The starting design was a 63-residue minibinder that laid two helices and their connecting loop against a DinB-like domain-containing protein from Bacteria candidate phyla. The structures described here were computed rather than measured, and so was every effect, which rests on how a structure prediction model rated the interface.

Target sequence, possibly one domain of the protein: MIASARGFADYFDGVRRRTVGFFRAIPAERIDWAPKAGEYTCGDIVRHVTATERMFVGAVVDGRWQYGGHDRALAPTREAALADLDAVHAECGARLRALGDAALADTRPALEQGAAPVRAWRLLLAMVEHEVHHRSQLASYLTWMGLEAPDIFGLGVEDVERLTASTAGRTA

Starting binder: SEEEIKELKKLAFAVKQKIQELWKEYFESGVFSPEIFAEIIKYLGILDAIEDAIEELEDELAQ

Predicted complex (target, then binder):
């Protein structure tokens, strides 16, 4: 359970900074690349994450579900998509920081009329899970394009092994 | 009762598993599916209701 709106917003800034590292690795000329027809392109992933942040934060703050889409025309270049992502994140972050902490335990309508309501904090967790999944999807795209992807959590396996060996009692 | 709590916890685990399966289907579709997404949100609400019921019964047993 998330109990602090400001605490969540600060946490999510960190999640987003890691996501942006992946999105900046997309070559500008490959923004429309996809592994096959009908899949998200790289640009679709960026636009989709922007649209879903606005959607989840709107559900939490306004109690209304709206998905603005991820059509190429909304932000056709890597630069335009990244600028939109940053602008929407700043707006959404401000809205989340303005919430009272009690609002996180309150419920919001589900999408389907008549379905059980959902606690706002649970929707914020869903937003994080969704974004982390899509950044992992893009990591796969970068690999398939022959590029090096950043580490999903900012650390590689070797870093974790080194840090946990040191923490676990200084085996040396 | 303790039996009721046990059955509700089993149901909560089954609902969590369903949510994971829906997320997998959502991501594997390669598009934004409003239908699958709405179902994920519905099961999140069902999970809230189950967890509230468990908490309420646990509070009653603790008194």
């Amino acid at each position: 359970m998330i109990a602090s709106a400001r605490g969540f917003a600060d946490y999510f800034d960190g999640v987003r900074r890691r996501t942006v590292g992946f999105f900046r690795a997309i070559p500008a000329e490959r923004i429309d690349w996809a592994p096959k027809a009908g899949e998200y392109t790289c640009g679709d992933i960026v636009r989709h994450v922007t649209a879903t942040e606005r959607m989840f934060v709107g559900a939490v703050v306004d109690g209304r579900w709206q998905y603005g889409g991820h059509d190429r025309a909304l932000a056709p270049t890597r630069e335009a998509a990244l600028a939109d992502l940053d602008a929407v994140h700043a707006e959404c972050g401000a809205r989340l920081r303005a919430l009272g902490d009690a609002a996180l335990a309150d419920t919001r309508p589900a999408l389907e009329q008549g379905a059980a309501p959902v606690r706002a904090w649970r929707l914020l967790l869903a937003m994080v899970e969704h974004e982390v999944h899509h950044r992992s999807q893009l990591a796969s795209y970068l690999t398939w394009m022959g590029l090096e992807a950043p580490d999903i959590f900012g650390l590689g396996v070797e870093d974790v092994e080194r840090l946990t060996a040191s923490t676990a009692g200084r085996t040396a | 009762s303790e039996e009721e709590i046990k059955e509700l916890k089993k149901l909560a685990f089954a609902v969590k598993q369903k949510i994971q399966e829906l997320w997998k289907e959502y991501f594997e579709s390669g598009v934004f599916s409003p239908e699958i997404f709405a179902e994920i949100i519905k099961y999140l609400g069902i999970l809230d209701a189950i967890e509230d019921a468990i908490e309420e019964l646990e509070d009653e047993l603790a008194q």

The binder's first helix brought Trp23, Tyr26 and Phe27 to a cluster of target histidines, with Tyr26 hydrogen bonding to His48 and His130. In the binder's loop, Phe32 made a backbone hydrogen bond to target Tyr40 and rested against His48, Met55 and Tyr67. The second helix set Phe37 and Ile41 on a hydrophobic patch around target Trp65 and Leu111. Farther along, binder Asp48 and Glu51 formed salt bridges with target Arg122, and binder Asp52 with target Arg119.

Each variant was built on the template, meaning the best design up to that point, and every replacement was in the binder.

## Variant 1: F37Y

F37Y came out far behind the starting design in the prediction. Binder Phe37 had nestled among target Met55, Phe56, Trp65 and Leu111, but with tyrosine the binder could not be placed reliably. The only addition was a hydroxyl, which suggests that this greasy pocket lacked either the room or a hydrogen-bonding partner for it.

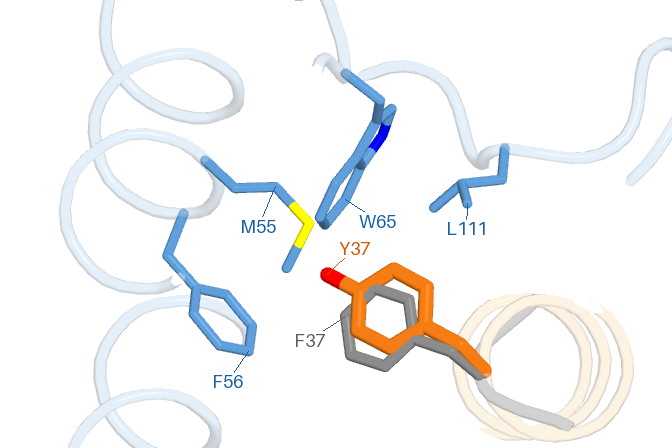
F37Y laid onto the template's pose, with the old side chain in gray, the new one in orange, and target Met55, Phe56, Trp65 and Leu111 in blue. Dashes in these pictures mark polar contacts in a single prediction; the text follows the consensus of the predictions, so the two can differ.

## Variant 2: G45A and D48Y

Together, G45A and D48Y fell far behind the template. Binder Gly45 had grazed target Ala116, Pro117 and Val118, while Asp48 had hydrogen bonded to the backbone of target Arg119 and paired with Arg122. The variant gave no trustworthy complex. Losing the carboxylate or crowding the target loop with a methyl group could each have been responsible.

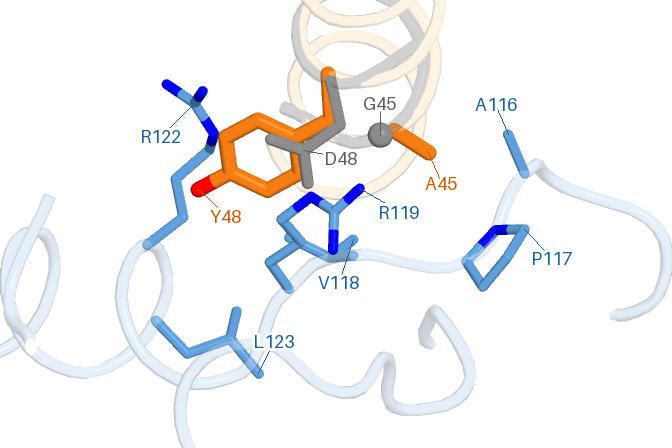
G45A and D48Y superimposed on the template's pose, beside target Ala116 to Arg119, Arg122 and Leu123.

## Variant 3: F37E

With F37E, the design landed far behind in the prediction. The ring's packing against target Met55, Phe56, Trp65 and Leu111 gave way to an uncertain placement of the binder. Burying a carboxylate among nonpolar side chains is costly, and that probably compounded the loss of the ring.

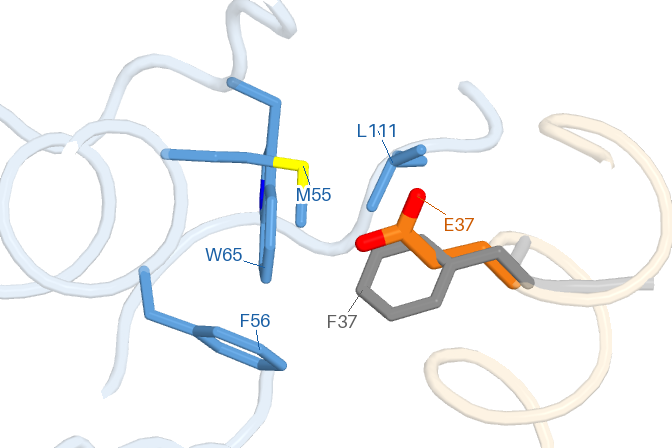
F37E overlaid on the template's pose among target Met55, Phe56, Trp65 and Leu111.

## Variant 4: D48E

The replacement D48E came out far behind, with no dependable binding mode. Glutamate kept the charge and added just one methylene. Since binder Asp48 had engaged both the backbone of target Arg119 and the side chain of Arg122, the likely lesson is that the carboxylate had to sit at exactly that reach.

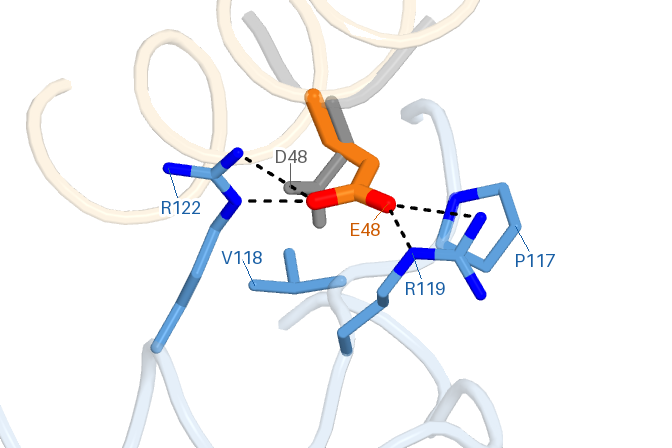
D48E beside target Pro117, Val118, Arg119 and Arg122.

## Variant 5: E39K and K42T

The pair E39K and K42T came out ahead in the prediction. Binder Lys42 had leaned on target Ala115; threonine kept that contact and added a hydrogen bond to target Glu112. Binder Glu39 had lacked a steady partner, and the new lysine only brushed Glu112, though reversing the charge may have suited that acidic neighbour. Nearby, binder Ala38 gained packing against Glu112, while Ile41 lost its contact with target Leu111.

Better engagement of Glu112 is a plausible explanation, but neither replacement was tested alone. Both were carried forward in the new template.

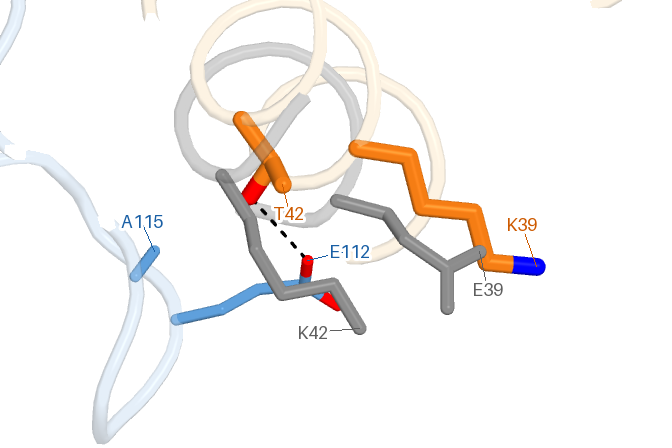
E39K and K42T with target Glu112 and Ala115.

## Variant 6: L47W

L47W finished about level with the new template and was not kept. Leucine and tryptophan both lay against target Arg122, so the larger ring found no new partner, and binder Glu51 lost its salt bridge to that arginine. Any benefit from the indole may have been offset by that loss.

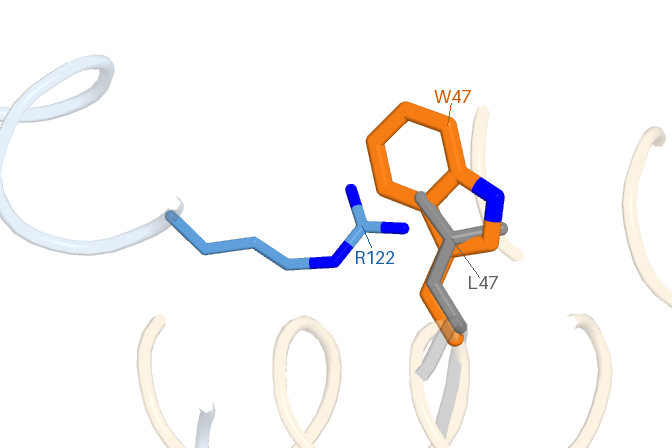
L47W next to target Arg122.

## Variant 7: E55D

The prediction was essentially unchanged by E55D, and the template stood. Neither acid made a lasting contact with the target from this part of the second helix, so shortening the side chain presumably had little to disturb.

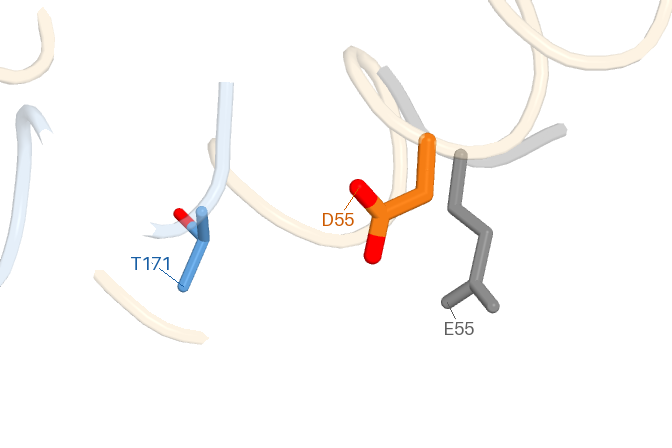
E55D shown with target Thr171.

## Variant 8: A38V

A38V put the design far behind the template. Valine touched target Leu111 and Glu112 just as alanine had, so the contacts do not explain the drop. A branched side chain might have fitted poorly at such close quarters, and valine is also less at home in a helix.

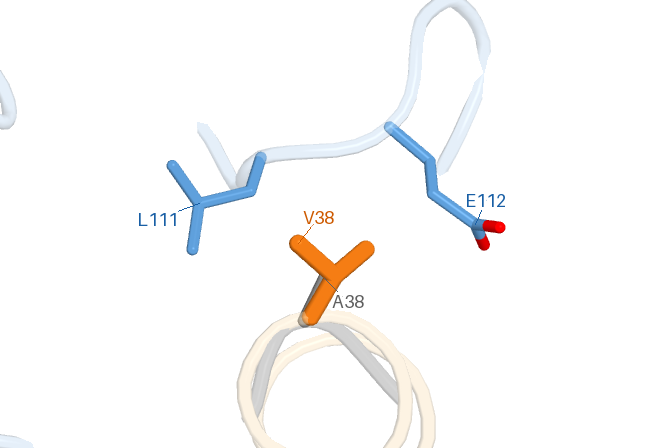
A38V against target Leu111 and Glu112.

## Variant 9: F37W

The F37W variant trailed far behind in the prediction. Where phenylalanine had fitted against target Met55, Phe56, Trp65 and Leu111, tryptophan left the binder without a convincing position. Aromatic character was evidently not enough. Taken with tyrosine and glutamate, this pointed to a pocket selective for both size and a nonpolar surface.

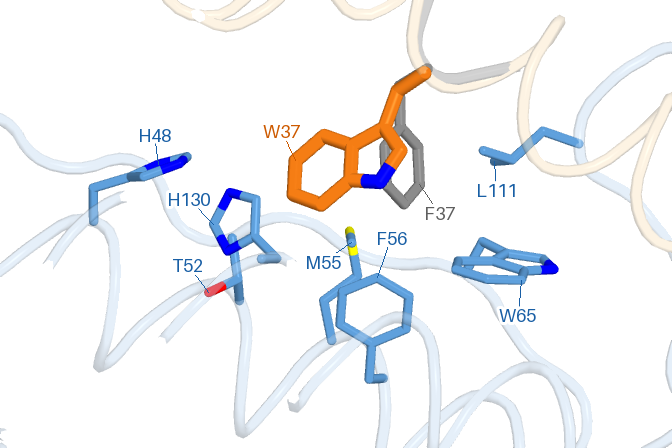
F37W surrounded by target residues including Met55, Phe56, Trp65 and Leu111.

## Variant 10: W23Y and G30V

Combining W23Y with G30V left the design far behind. Binder Trp23 had rested on target His130, whereas tyrosine hydrogen bonded to target Glu129. In the loop, binder Gly30 had skimmed target Gly38, Glu39 and Tyr40, and valine settled against that glutamate. The new contacts may not have made up for losing the broad indole or the backbone freedom of a loop glycine; the two effects could not be separated.

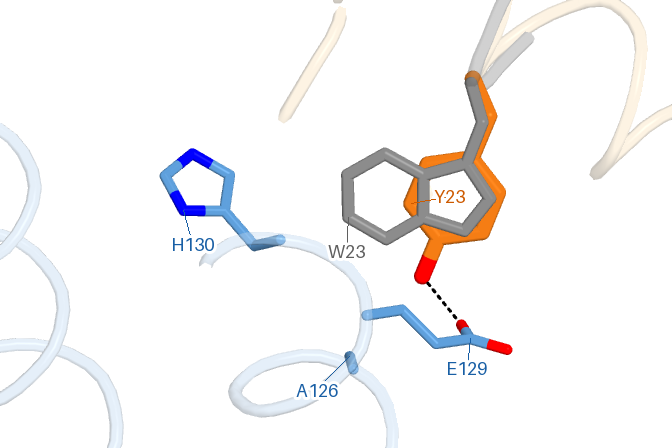
W23Y near target Ala126, Glu129 and His130.

## Variant 11: F27E and F32E

The double replacement F27E and F32E came out far behind in the prediction. Binder Phe27 had covered target His130, His133 and His134. Glutamate held on to His133 alone of these, hydrogen bonding to it, to Ser136 and to the backbone of Gln137. At binder position 32, the backbone bond to target Tyr40 and the contact with Tyr67 survived, but packing shifted from His48 to Tyr40.

Elsewhere, binder Gln20 gained a hydrogen bond to target Glu129, Trp23 reached target His133, and Asp48 added a salt bridge to target Arg119. These gains apparently could not replace two aromatic rings, perhaps because polar groups must give up water to form their bonds.

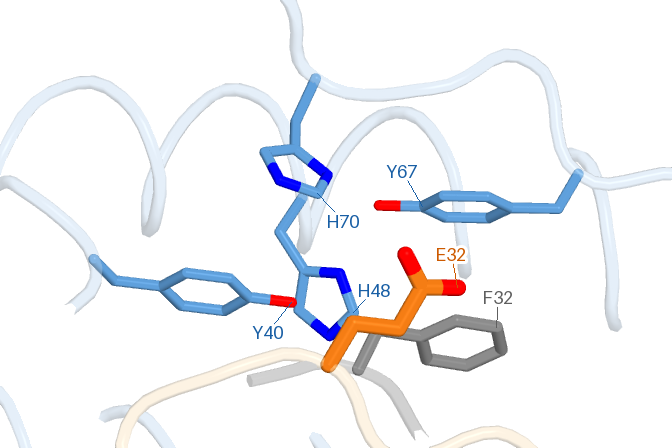
F32E among target Tyr40, His48, Tyr67 and His70.

## Variant 12: L44F

L44F moved the design ahead in the prediction. Binder Leu44 had packed only against target Arg122, while phenylalanine kept that contact and extended to Val118 and Ala126. The larger, flat side chain seems to have covered nonpolar surface that leucine could not reach. The template now carried L44F along with E39K and K42T.

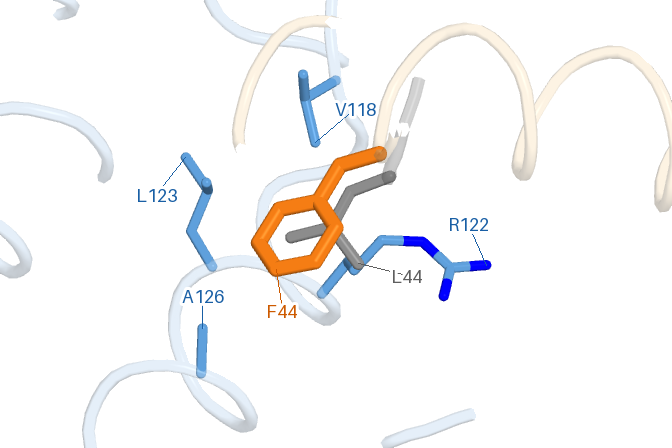
L44F with target Val118, Arg122, Leu123 and Ala126.

## Variant 13: F37Y and A38I

Paired with A38I, F37Y ended far behind the updated template. Binder Phe37 had occupied its hydrophobic pocket, with Ala38 against target Leu111 and Glu112, but no reliable arrangement emerged for the variant. F37Y had already been damaging alone, so this said little about isoleucine at position 38.

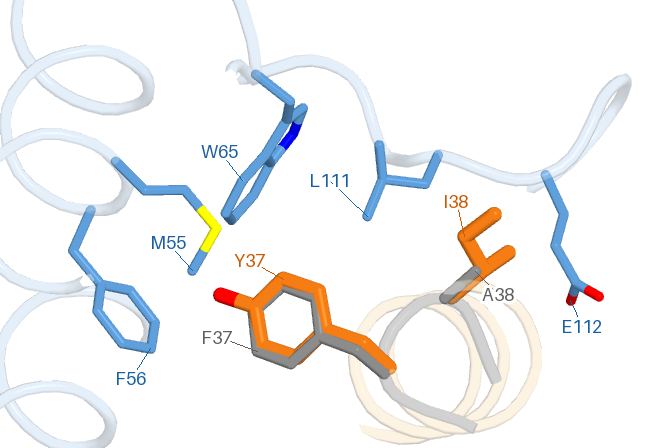
F37Y and A38I laid onto the template's pose, with target Met55, Phe56, Trp65, Leu111 and Glu112.

## Variant 14: F27M and F44M

F27M with F44M came out behind in the prediction. Binder Met27 retained target His133 and His134 but traded His130 for Gln137, and Met44 retained target Arg122 and Ala126 but lost Val118. Binder Trp23 picked up target His133, and Gly30 formed a hydrogen bond between its backbone and that of target Tyr40. Flexible methionines probably reproduced the rings' packing only in part, though the cost could not be assigned to either site.

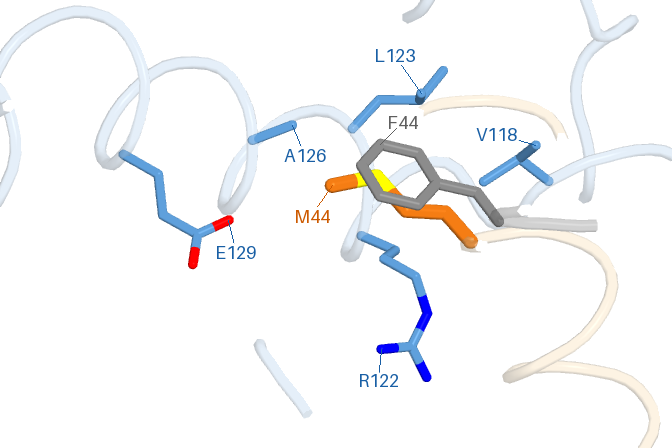
F44M beside target Val118, Arg122, Leu123, Ala126 and Glu129.

## Variant 15: W23L and F37Y

The variant bearing W23L and F37Y dropped far behind, and its position on the target was uncertain. In this template, binder Trp23 had only light contact with target Ala126, Glu129 and His130, whereas Phe37 remained seated in its pocket. The tyrosine could account for the result, given its earlier behaviour, leaving the effect of the leucine unknown.

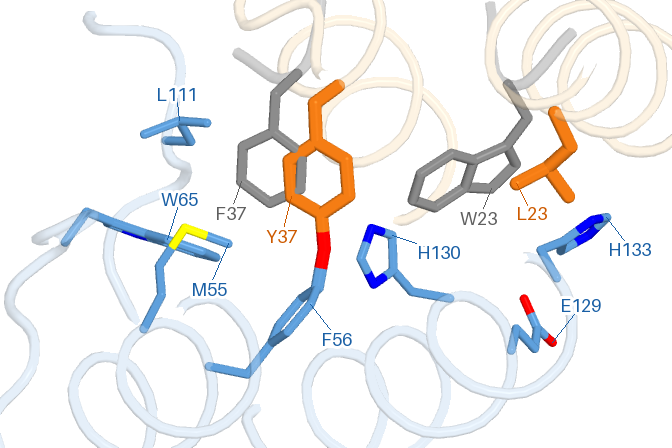
W23L and F37Y with target Met55, Phe56, Trp65, Leu111, Glu129, His130 and His133.

## Variant 16: V31G

V31G came out roughly even with the template and was not adopted. Binder Val31 had made glancing contact with target Gly38 and Tyr40, and glycine still brushed Tyr40. This loop side chain appeared to contribute little to the interface.

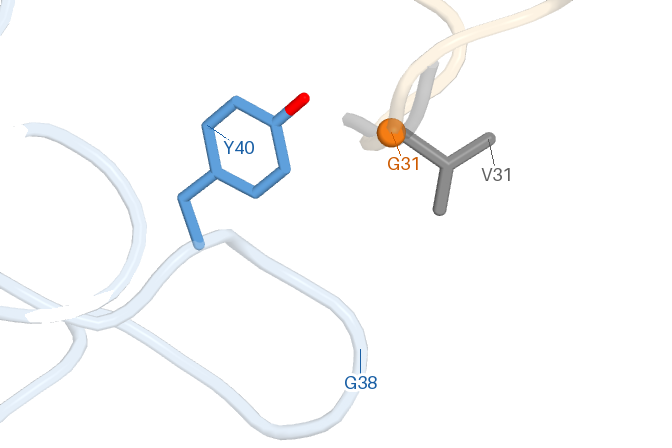
V31G near target Gly38 and Tyr40.

## Variant 17: A38P and F44H

The prediction placed the combination of A38P and F44H far behind. Proline preserved alanine's contacts with target Leu111 and Glu112, but binder His44 kept only target Arg122, giving up Val118 and Ala126. Binder Trp23 gained packing against target Ala126, and Ile41 against target Leu123. Proline may have strained the second helix, and the smaller, polar imidazole may have suited the nonpolar patch poorly; either or both could have mattered.

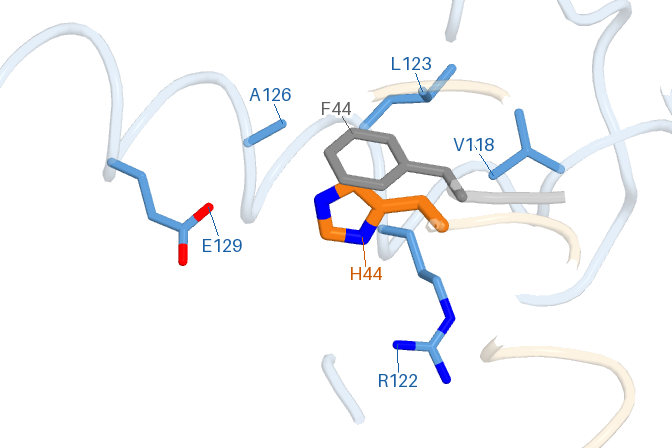
F44H alongside target Val118, Arg122, Leu123, Ala126 and Glu129.

## Variant 18: F27M and V31A

With F27M and V31A, the design finished far behind the template. Binder Met27 again exchanged target His130 for Gln137 while keeping His133 and His134, and Trp23 again gained target His133. Binder Ala31 grazed target Tyr40 but no longer Gly38. Because glycine had been tolerated at position 31, suspicion fell on the loss of Phe27. That replacement was never isolated, however, and the contacts do not explain why this pair fared worse than F27M with F44M.

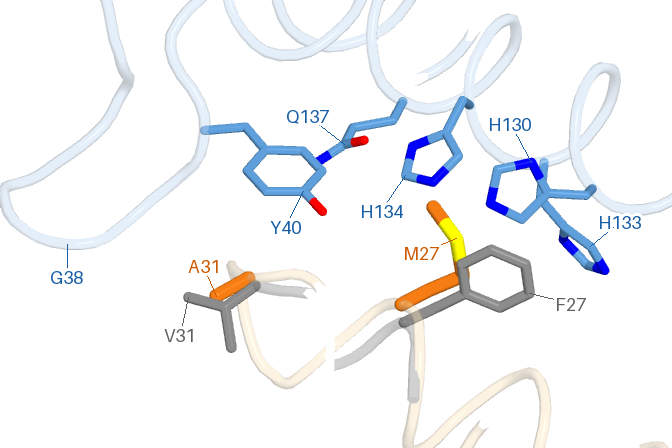
F27M and V31A with target Gly38, Tyr40, His130, His133, His134 and Gln137.

## Variant 19: F44W

F44W came out far behind in the prediction. Binder Phe44 had spanned target Val118, Arg122 and Ala126, whereas the tryptophan variant had no credible docked position. The site had rewarded the step from leucine to phenylalanine, but the indole probably exceeded the available space.

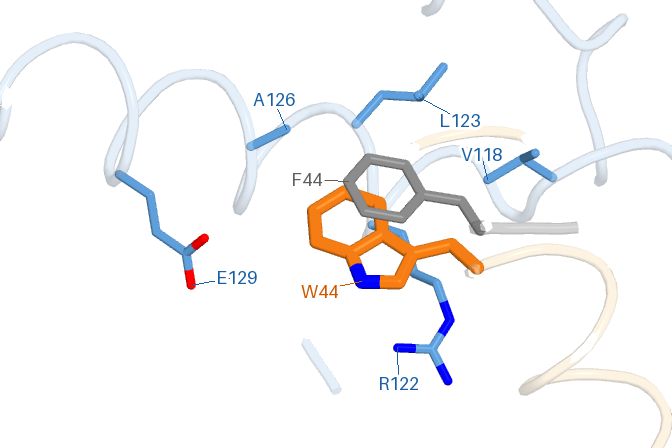
F44W with target Val118, Arg122, Leu123, Ala126 and Glu129.

## The final design

The best design was variant 12, which carried E39K, K42T and L44F. It came out far ahead of the starting design in the prediction, with a confidently modelled interface.

Final binder: SEEEIKELKKLAFAVKQKIQELWKEYFESGVFSPEIFAKIITYFGILDAIEDAIEELEDELAQ

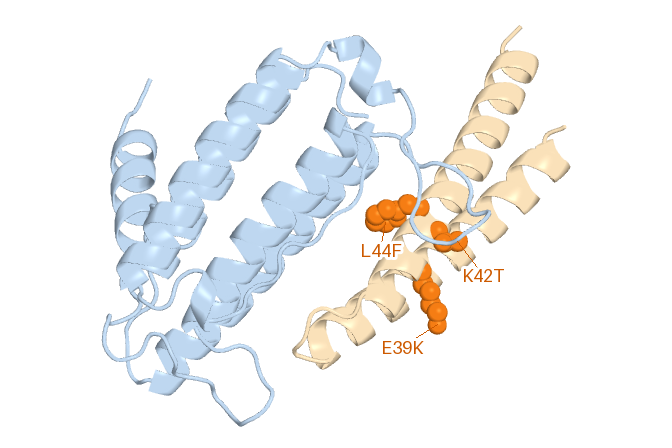
The whole final complex, with the target in pale blue, the binder in pale orange, and the side chains introduced by E39K, K42T and L44F as orange spheres.

## What this target wants from a binder

The predictions favored closely fitted phenylalanines on the binder's second helix: Phe37 in the pocket of target Met55, Phe56, Trp65 and Leu111, and Phe44 across target Val118, Arg122 and Ala126. They also favored a small alanine at binder position 38 and the short reach of Asp48, which joined Glu51 and Asp52 in facing target Arg119 and Arg122. Near target Glu112, binder Lys39 and the hydrogen-bonding Thr42 were preferred as a pair.

Around the target's histidines, the best design retained the aromatic binder residues Tyr26, Phe27 and Phe32, although Tyr26 was never varied and the other two were changed only in double replacements. Binder positions 31, 47 and 55 each tolerated the replacement tried there alone, without gain.

The predictions argued against tryptophan at binder position 37 or 44, a hydroxyl or an acid at 37, valine at 38, a longer acid at 48, and trading the interface phenylalanines for charged or flexible side chains, even where new hydrogen bonds appeared.